One glutamate on a helix near the carboxyl end of the target drew contacts from both a strand and a helix of the binder, which made it the most distinctive residue of this site. The target was a bacterial dTTP/UTP pyrophosphatase, and the binder was a minibinder of 87 residues. Every structure and every outcome described here was computed, and none was measured in a laboratory.

Target sequence: MIILASTSPRRKWIFEELGIKFEIVKPRIEEEPYFPPPEEYVVRQAERKANSVKRDGIIFAFDTIVILNGKMLGKPENEDEAFRMLSELSGEWHEVYSGFYAGGIRGYDCSRVKFRKLEPEEIMEYIKTGEPMDKAGAYGAQGYGKRFIEKIEGSYANVIGLPVERLLPVLDELGIKYTFNPEKWRFE

Starting binder sequence: MKRKRVRIRLRSDGRRPVTIPIYLGKNGMVEYELKSKEELERFLENLKREAKDSLSEEELKEIIEIIRKIFEEKGSVRVQIEYLRER

That glutamate was Glu173 of the target. In the starting design, binder Tyr32 packed against it from strand 2, and from helix 1 so did Arg42 and Phe43. Arg42 also hydrogen-bonded to its backbone, and Asn46 hydrogen-bonded to it as well. Nearby on helix 1, binder Arg49 formed a salt bridge with target Asp172, and Glu50 lay against target Pro169. The rest of strand 2 ran beside a target strand, with backbone hydrogen bonds pairing binder Asn27 with Cys110, Met29 with Tyr108 and Glu31 with Arg106. The side chain of Glu31 added a salt bridge to Arg106. Val30 packed on target Phe100 and Arg166, and Tyr83, on strand 3 of the binder, also packed on Arg166. This design was the first parent.

The first mutant combined Lys26Phe, Leu34Tyr and Glu39Asn. Lys26, on strand 2, had no lasting contact with the target, while Leu34 on the same strand and Glu39 on helix 1 only grazed Glu173. The mutant was predicted to bind far worse than the parent, which was kept. No reliable placement of the mutant emerged, so there were no new contacts to read. The old contacts were too slight to explain so large a loss, and the three substitutions could not be told apart.

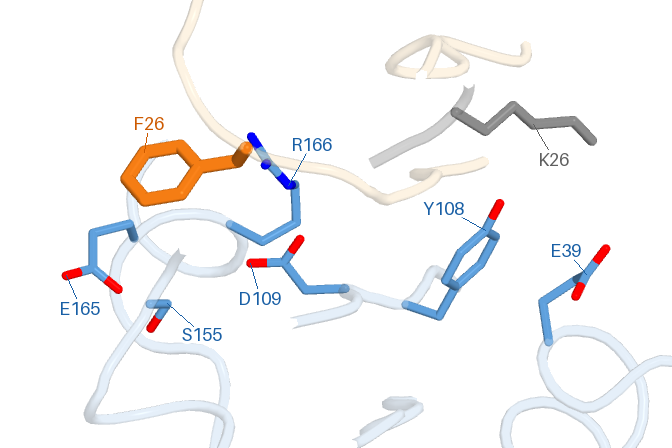
Lys26Phe laid onto the parent's pose, with the old side chain in gray, the new one in orange and target residues including Tyr108, Asp109 and Arg166 in blue. Here and below, any dashes link polar atoms that lie close in one sampled model; some don't hold up in repeat predictions, and the text doesn't count them.

Next came Met29Gly, Glu31His and Arg42Tyr, made in the same parent. Met29 packed on target Tyr108, Glu31 paired its charge with Arg106, and Arg42 held the backbone of Glu173. The predicted effect was strongly negative, and the parent stayed in place. Again the model gave no dependable pose. A likely contributor was the loss of full charges facing Arg106 and Glu173, though the result belonged to the trio as a whole.

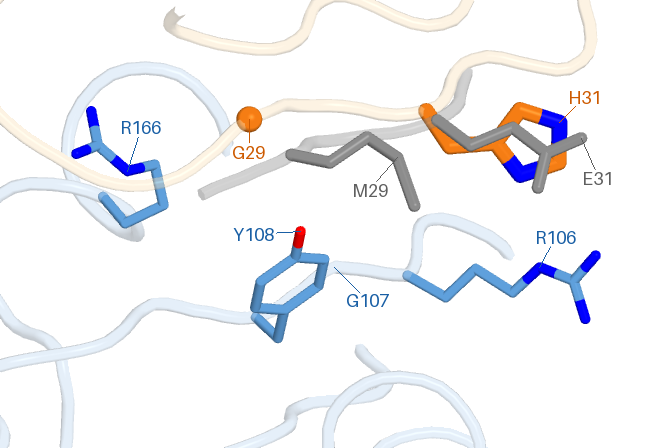
Met29Gly and Glu31His laid onto the parent's pose, with target residues Arg106, Gly107, Tyr108 and Arg166.

Val30Leu was then tried alone. Val30, in the middle of strand 2, packed on target Phe100 and Arg166. The mutant was inferior to the parent by the score, a plain loss rather than a collapse, and it was set aside. Leu30 kept both old contacts and added Pro169 and Val170, while the backbone of Asn27 gained a hydrogen bond to Arg166. The contact list therefore grew while predicted binding weakened, and the contacts did not explain why. Leucine's extra size may have fitted this position less comfortably.

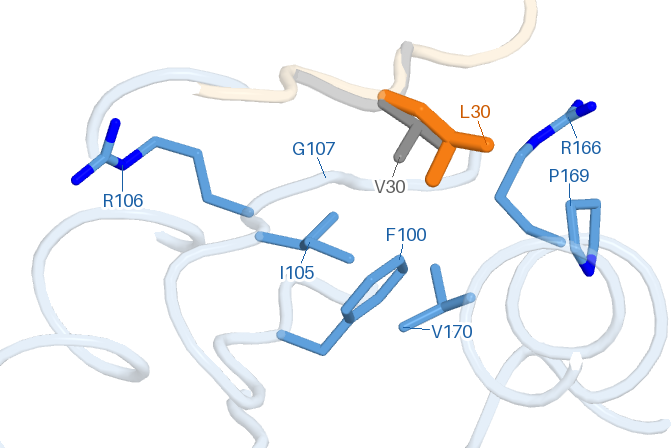
Val30Leu, with target residues Phe100, Arg166, Pro169 and Val170 around the side chain.

Another mutant carried Phe43Leu, Arg49Ala and Tyr83Met. In the parent, Phe43 packed on target Glu173, Arg49 made the salt bridge with Asp172, and Tyr83 packed on Arg166. Predicted binding was far worse, so the parent was retained. The mutant's position on the target could not be modelled with confidence. Alanine carries no charge to offer Asp172, which may have mattered, but two aromatic rings had vanished at the same time.

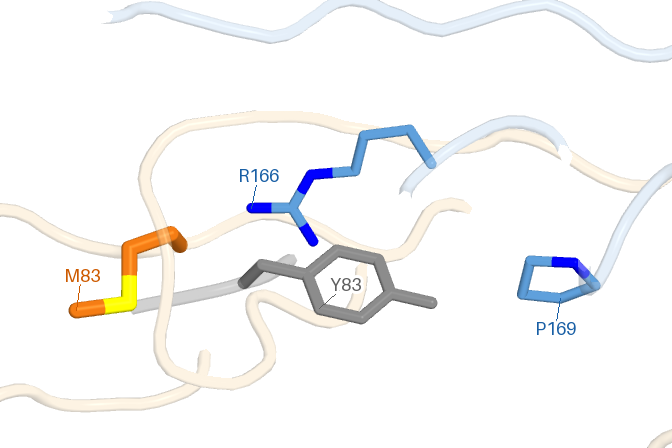
Tyr83Met, with target residues Arg166 and Pro169.

Val30Gln, Glu31Asn and Glu39Asp followed. The first replaced a nonpolar side chain beside target Phe100 and Arg166, the second replaced the partner of Arg106, and the third shortened an acid that hardly met Glu173. By the score this mutant was greatly inferior, and the parent did not change. Its pose was too uncertain to interpret. Asparagine is neutral and so could not have kept the salt bridge to Arg106, one plausible part of the loss.

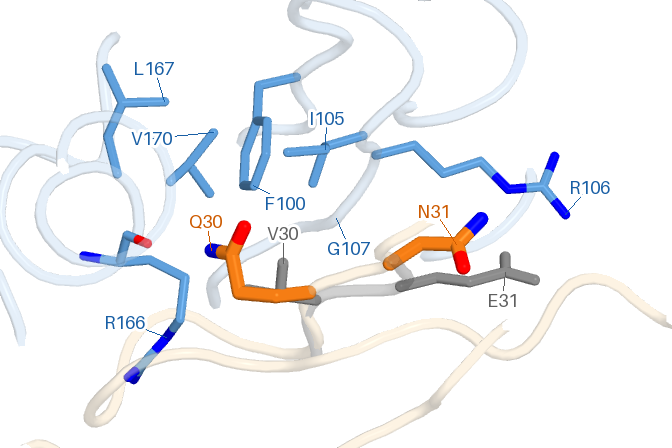
Val30Gln and Glu31Asn laid onto the parent's pose, with target residues including Phe100, Arg106 and Arg166.

The next combination was Glu31Asp, Arg42Met and Glu50Lys. It kept a negative charge opposite target Arg106 but on a shorter side chain, removed the positive charge beside Glu173, and reversed the charge of the residue lying on Pro169. The mutant was predicted to bind far worse, leaving the parent as it was. No trustworthy set of contacts was available. Methionine could not have supplied the polar interaction that Arg42 made with Glu173, although this was only one of three changes.

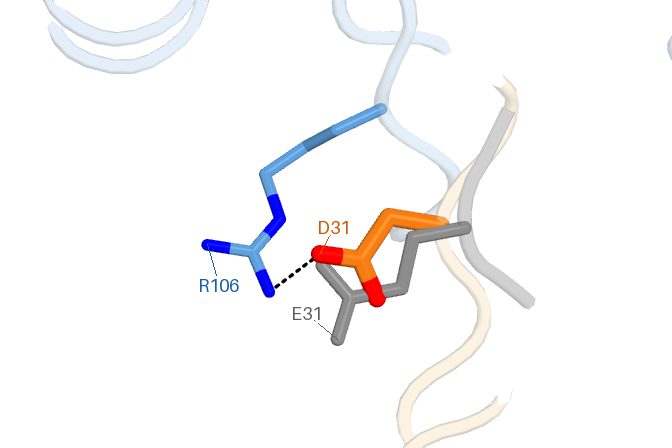
Glu31Asp, facing target residue Arg106.

Gly28Ile, Leu34Trp and Glu50Tyr made up the following mutant. Gly28, on strand 2, had only light contact with target Tyr108, Asp109 and Arg166. Leu34 brushed Glu173, and Glu50 packed on Pro169. The predicted effect was heavily negative, and the parent carried on. The model could not place this mutant convincingly either. All three new side chains were bulkier than the old ones, so crowding was possible, but the contacts could not confirm it.

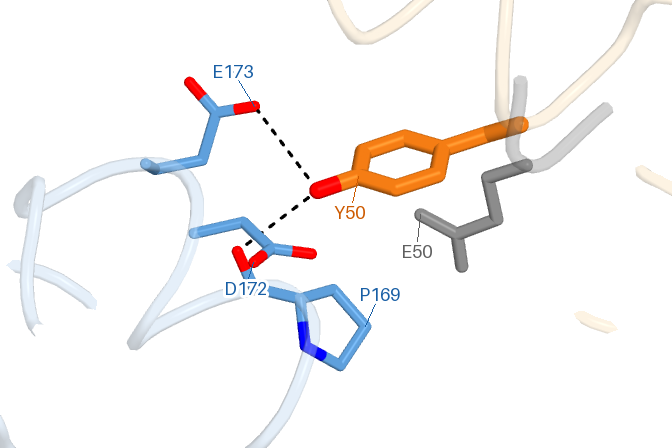
Glu50Tyr, with target residues Pro169, Asp172 and Glu173.

Glu31Leu, Tyr32Asn and Asn46Tyr were then combined. They altered the salt bridge to target Arg106, the aromatic packing on Ile105 and Glu173, and the hydrogen bond from Asn46 to Glu173. This mutant also ranked far below the parent in predicted binding and was dropped. Its interface remained unresolved. Leucine had no charge with which to answer Arg106, a probable cost, though three established contacts had been disturbed together.

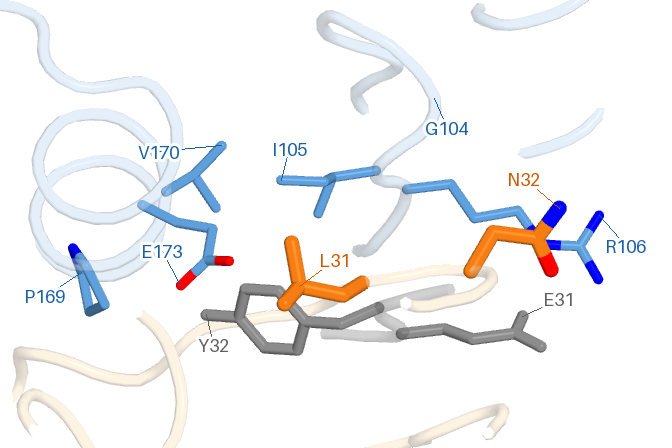
Glu31Leu and Tyr32Asn laid onto the parent's pose, with target residues including Ile105, Arg106 and Glu173.

Val30Ala, Glu31Asp and Arg49Tyr came next. Val30 packed on target Phe100 and Arg166, Glu31 bridged to Arg106, and Arg49 bridged to Asp172. Predicted binding was far worse, and the parent was unchanged. With no confident model of the complex, the new side chains could not be assigned partners. Tyrosine lacks the positive charge that had faced Asp172, which may have contributed.

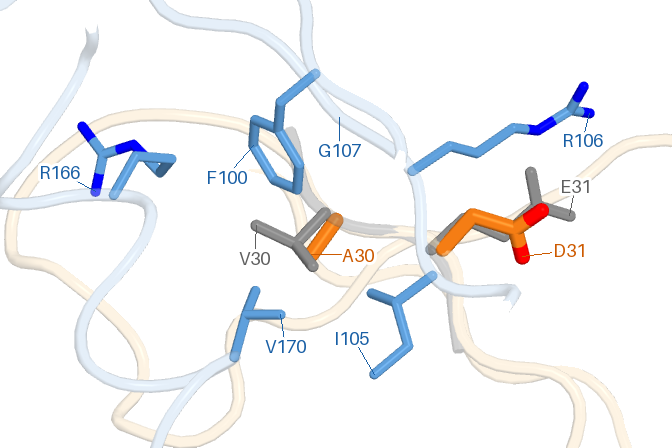
Val30Ala and Glu31Asp laid onto the parent's pose, with target residues including Phe100, Arg106 and Arg166.

Tyr32Lys was a single substitution. Tyr32 sat on strand 2 and packed on target Ile105 and Glu173. The mutant was predicted to bind far worse, and the parent was kept. No secure pose was found. Because nothing else had changed, the loss could be assigned to this position. Lysine's positive charge might have suited Glu173, but it evidently did not make up for the missing aromatic ring, which probably served the nonpolar Ile105 better.

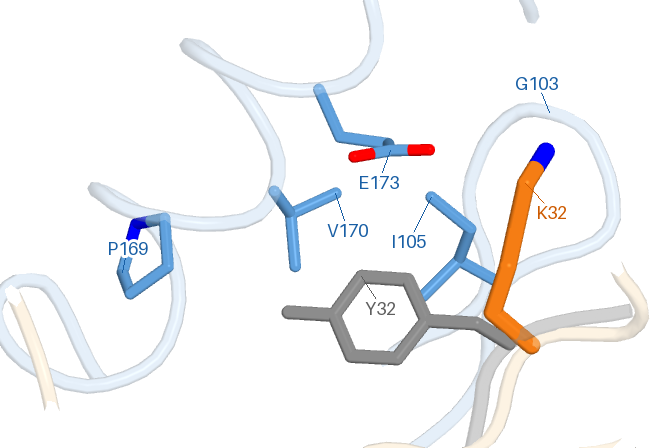
Tyr32Lys, with target residues Ile105, Pro169, Val170 and Glu173.

Arg42Lys was also tested alone. Arg42 packed on target Glu173 and its side chain hydrogen-bonded to that residue's backbone. The score was essentially level with the parent's, and the parent was retained. Lys42 still packed on Glu173 but no longer made the hydrogen bond, while binder Arg85, on strand 3, now packed on target Arg112. Keeping a positive charge next to the acid probably helped lysine to stand in for arginine.

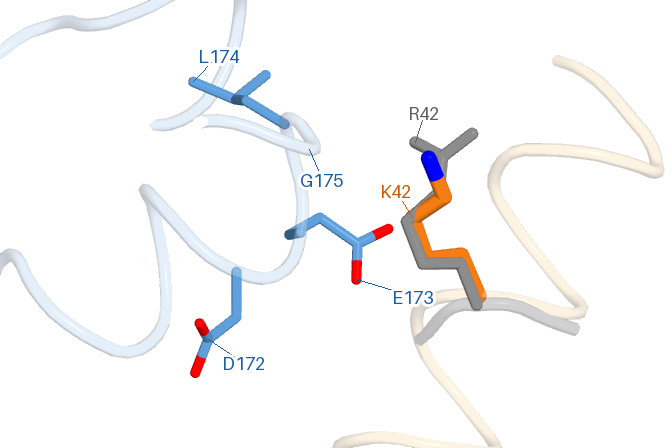
Arg42Lys, with target residues Asp172, Glu173, Leu174 and Gly175.

Gly25Glu placed an acidic side chain at the start of strand 2, where glycine had no steady contact with the target. The mutant was predicted to bind far better and became the new parent. Glu25 came just within reach of target Arg112, and binder Arg85 packed on that same arginine. Opposite charges were the likely reason: a negative side chain suited a neighborhood containing Arg112.

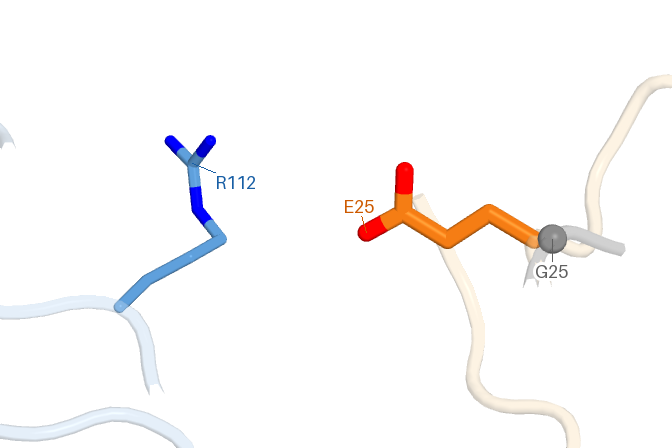
Gly25Glu, with target residue Arg112.

With Glu25 in place, the new parent received Asn27Lys, Gly28Ser and Glu50Ile. Asn27 made a backbone hydrogen bond to target Cys110, Gly28 barely met its neighbors, and Glu50 packed on Pro169. The mutant was superior by the score, a plain gain, and all three substitutions were carried forward. Lys27 kept the backbone bond, though its charge came near that of target Arg166. Ser28 packed on Asp109 and Arg166, and Ile50 still packed on Pro169. Elsewhere, Val30 lost its packing on Arg166 and Glu31 its packing on Arg106, while binder Arg11 no longer crowded the like charge of Arg106. The small, polar serine may have helped by filling space beside two charged residues, but the trial did not show which substitution mattered.

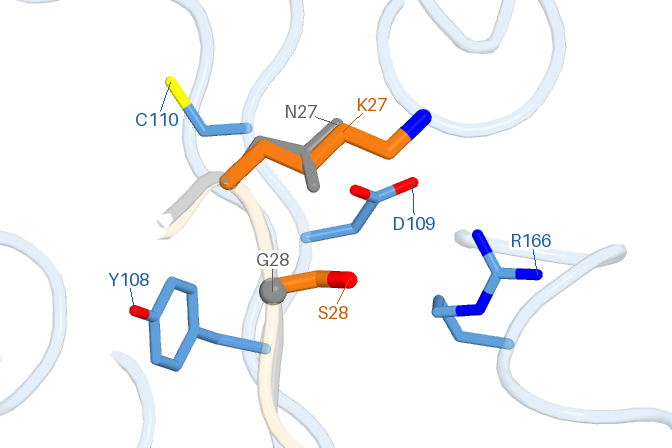
Asn27Lys and Gly28Ser, with target residues Tyr108, Asp109, Cys110 and Arg166.

Ile20Phe changed a loop residue that had no steady contact with the target. Against the updated parent, the mutant was predicted to bind far worse, and it was not adopted. Phe20 did not touch the target either, yet three salt bridges disappeared: Glu25 with Arg112, Glu31 with Arg106 and Arg85 with Glu95, the first residue of each pair being the binder's. Phe43 packed on Glu173, which did not offset the loss. The larger ring may have shifted the binder indirectly.

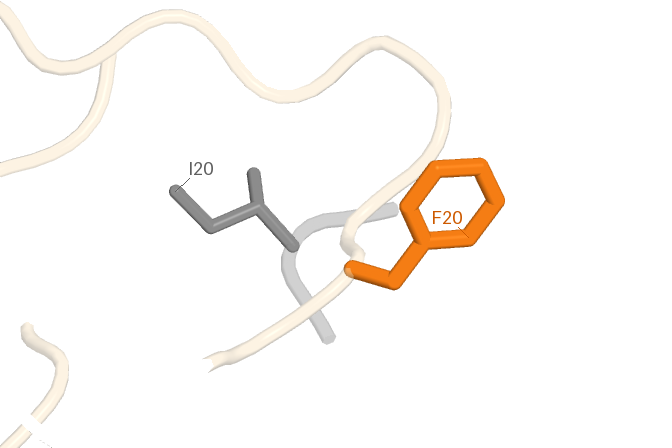
Ile20Phe, with the old binder laid onto the new pose and no target residue close enough to be drawn.

Leu84Tyr altered a strand 3 residue that likewise had no steady contact with the target. Predicted binding was practically unchanged, and the parent was kept. Tyr84 made no steady contact either, which probably accounted for the small effect.

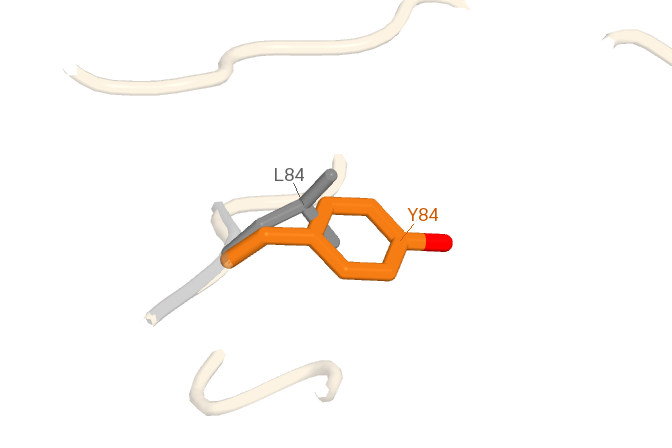
Leu84Tyr, with no target residue close enough to be drawn.

The best design overall was therefore the parent carrying Gly25Glu, Asn27Lys, Gly28Ser and Glu50Ile, and it was predicted to bind far better than the starting design. In its modelled interface, Glu25 formed a salt bridge with target Arg112 and Arg85 formed one with target Glu95, while the contacts of Tyr32, Arg42, Asn46 and Arg49 from the starting design remained.

Best binder sequence: MKRKRVRIRLRSDGRRPVTIPIYLEKKSMVEYELKSKEELERFLENLKRIAKDSLSEEELKEIIEIIRKIFEEKGSVRVQIEYLRER

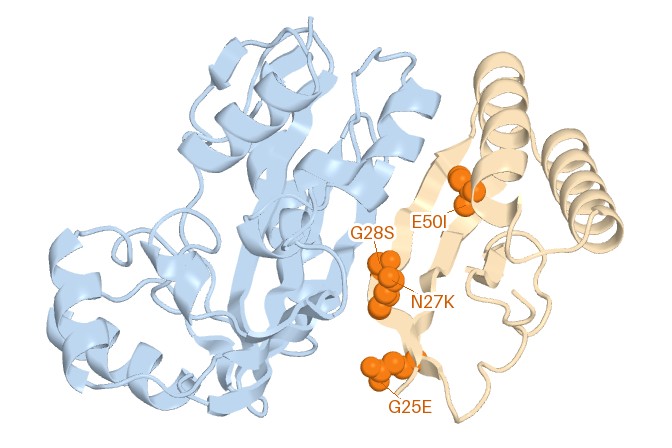
The whole complex, with the target in pale blue, the binder in pale orange and the side chains that differ from the starting design as orange spheres.

Taken together, the predictions favored a binder that matched charges along the target's edge strand and kept an aromatic side chain near its center. The clearest lessons came from single substitutions. Position 25 favored glutamate, near target Arg112. Position 32 favored tyrosine over lysine, against Ile105 and Glu173. Position 30 favored valine over the larger leucine, even though leucine touched more of the target. Position 42 accepted arginine or lysine beside Glu173, so a positive charge appeared to be enough there.

Other lessons were less certain because substitutions came together. Glutamate at position 31 and arginine at position 49 made sensible salt bridges with Arg106 and Asp172, and every mutant that replaced either one was predicted to fare far worse, but always alongside other changes. The same caution applied to Phe43, Asn46 and Tyr83. Lysine at 27, serine at 28 and isoleucine at 50 were favored as a set, without proof that each one helped.

The predictions advised against giving up the aromatic ring at position 32, and against judging a substitution by its number of contacts alone. They also warned against enlarging Ile20: a residue that never touched the target could still cost the binder its salt bridges.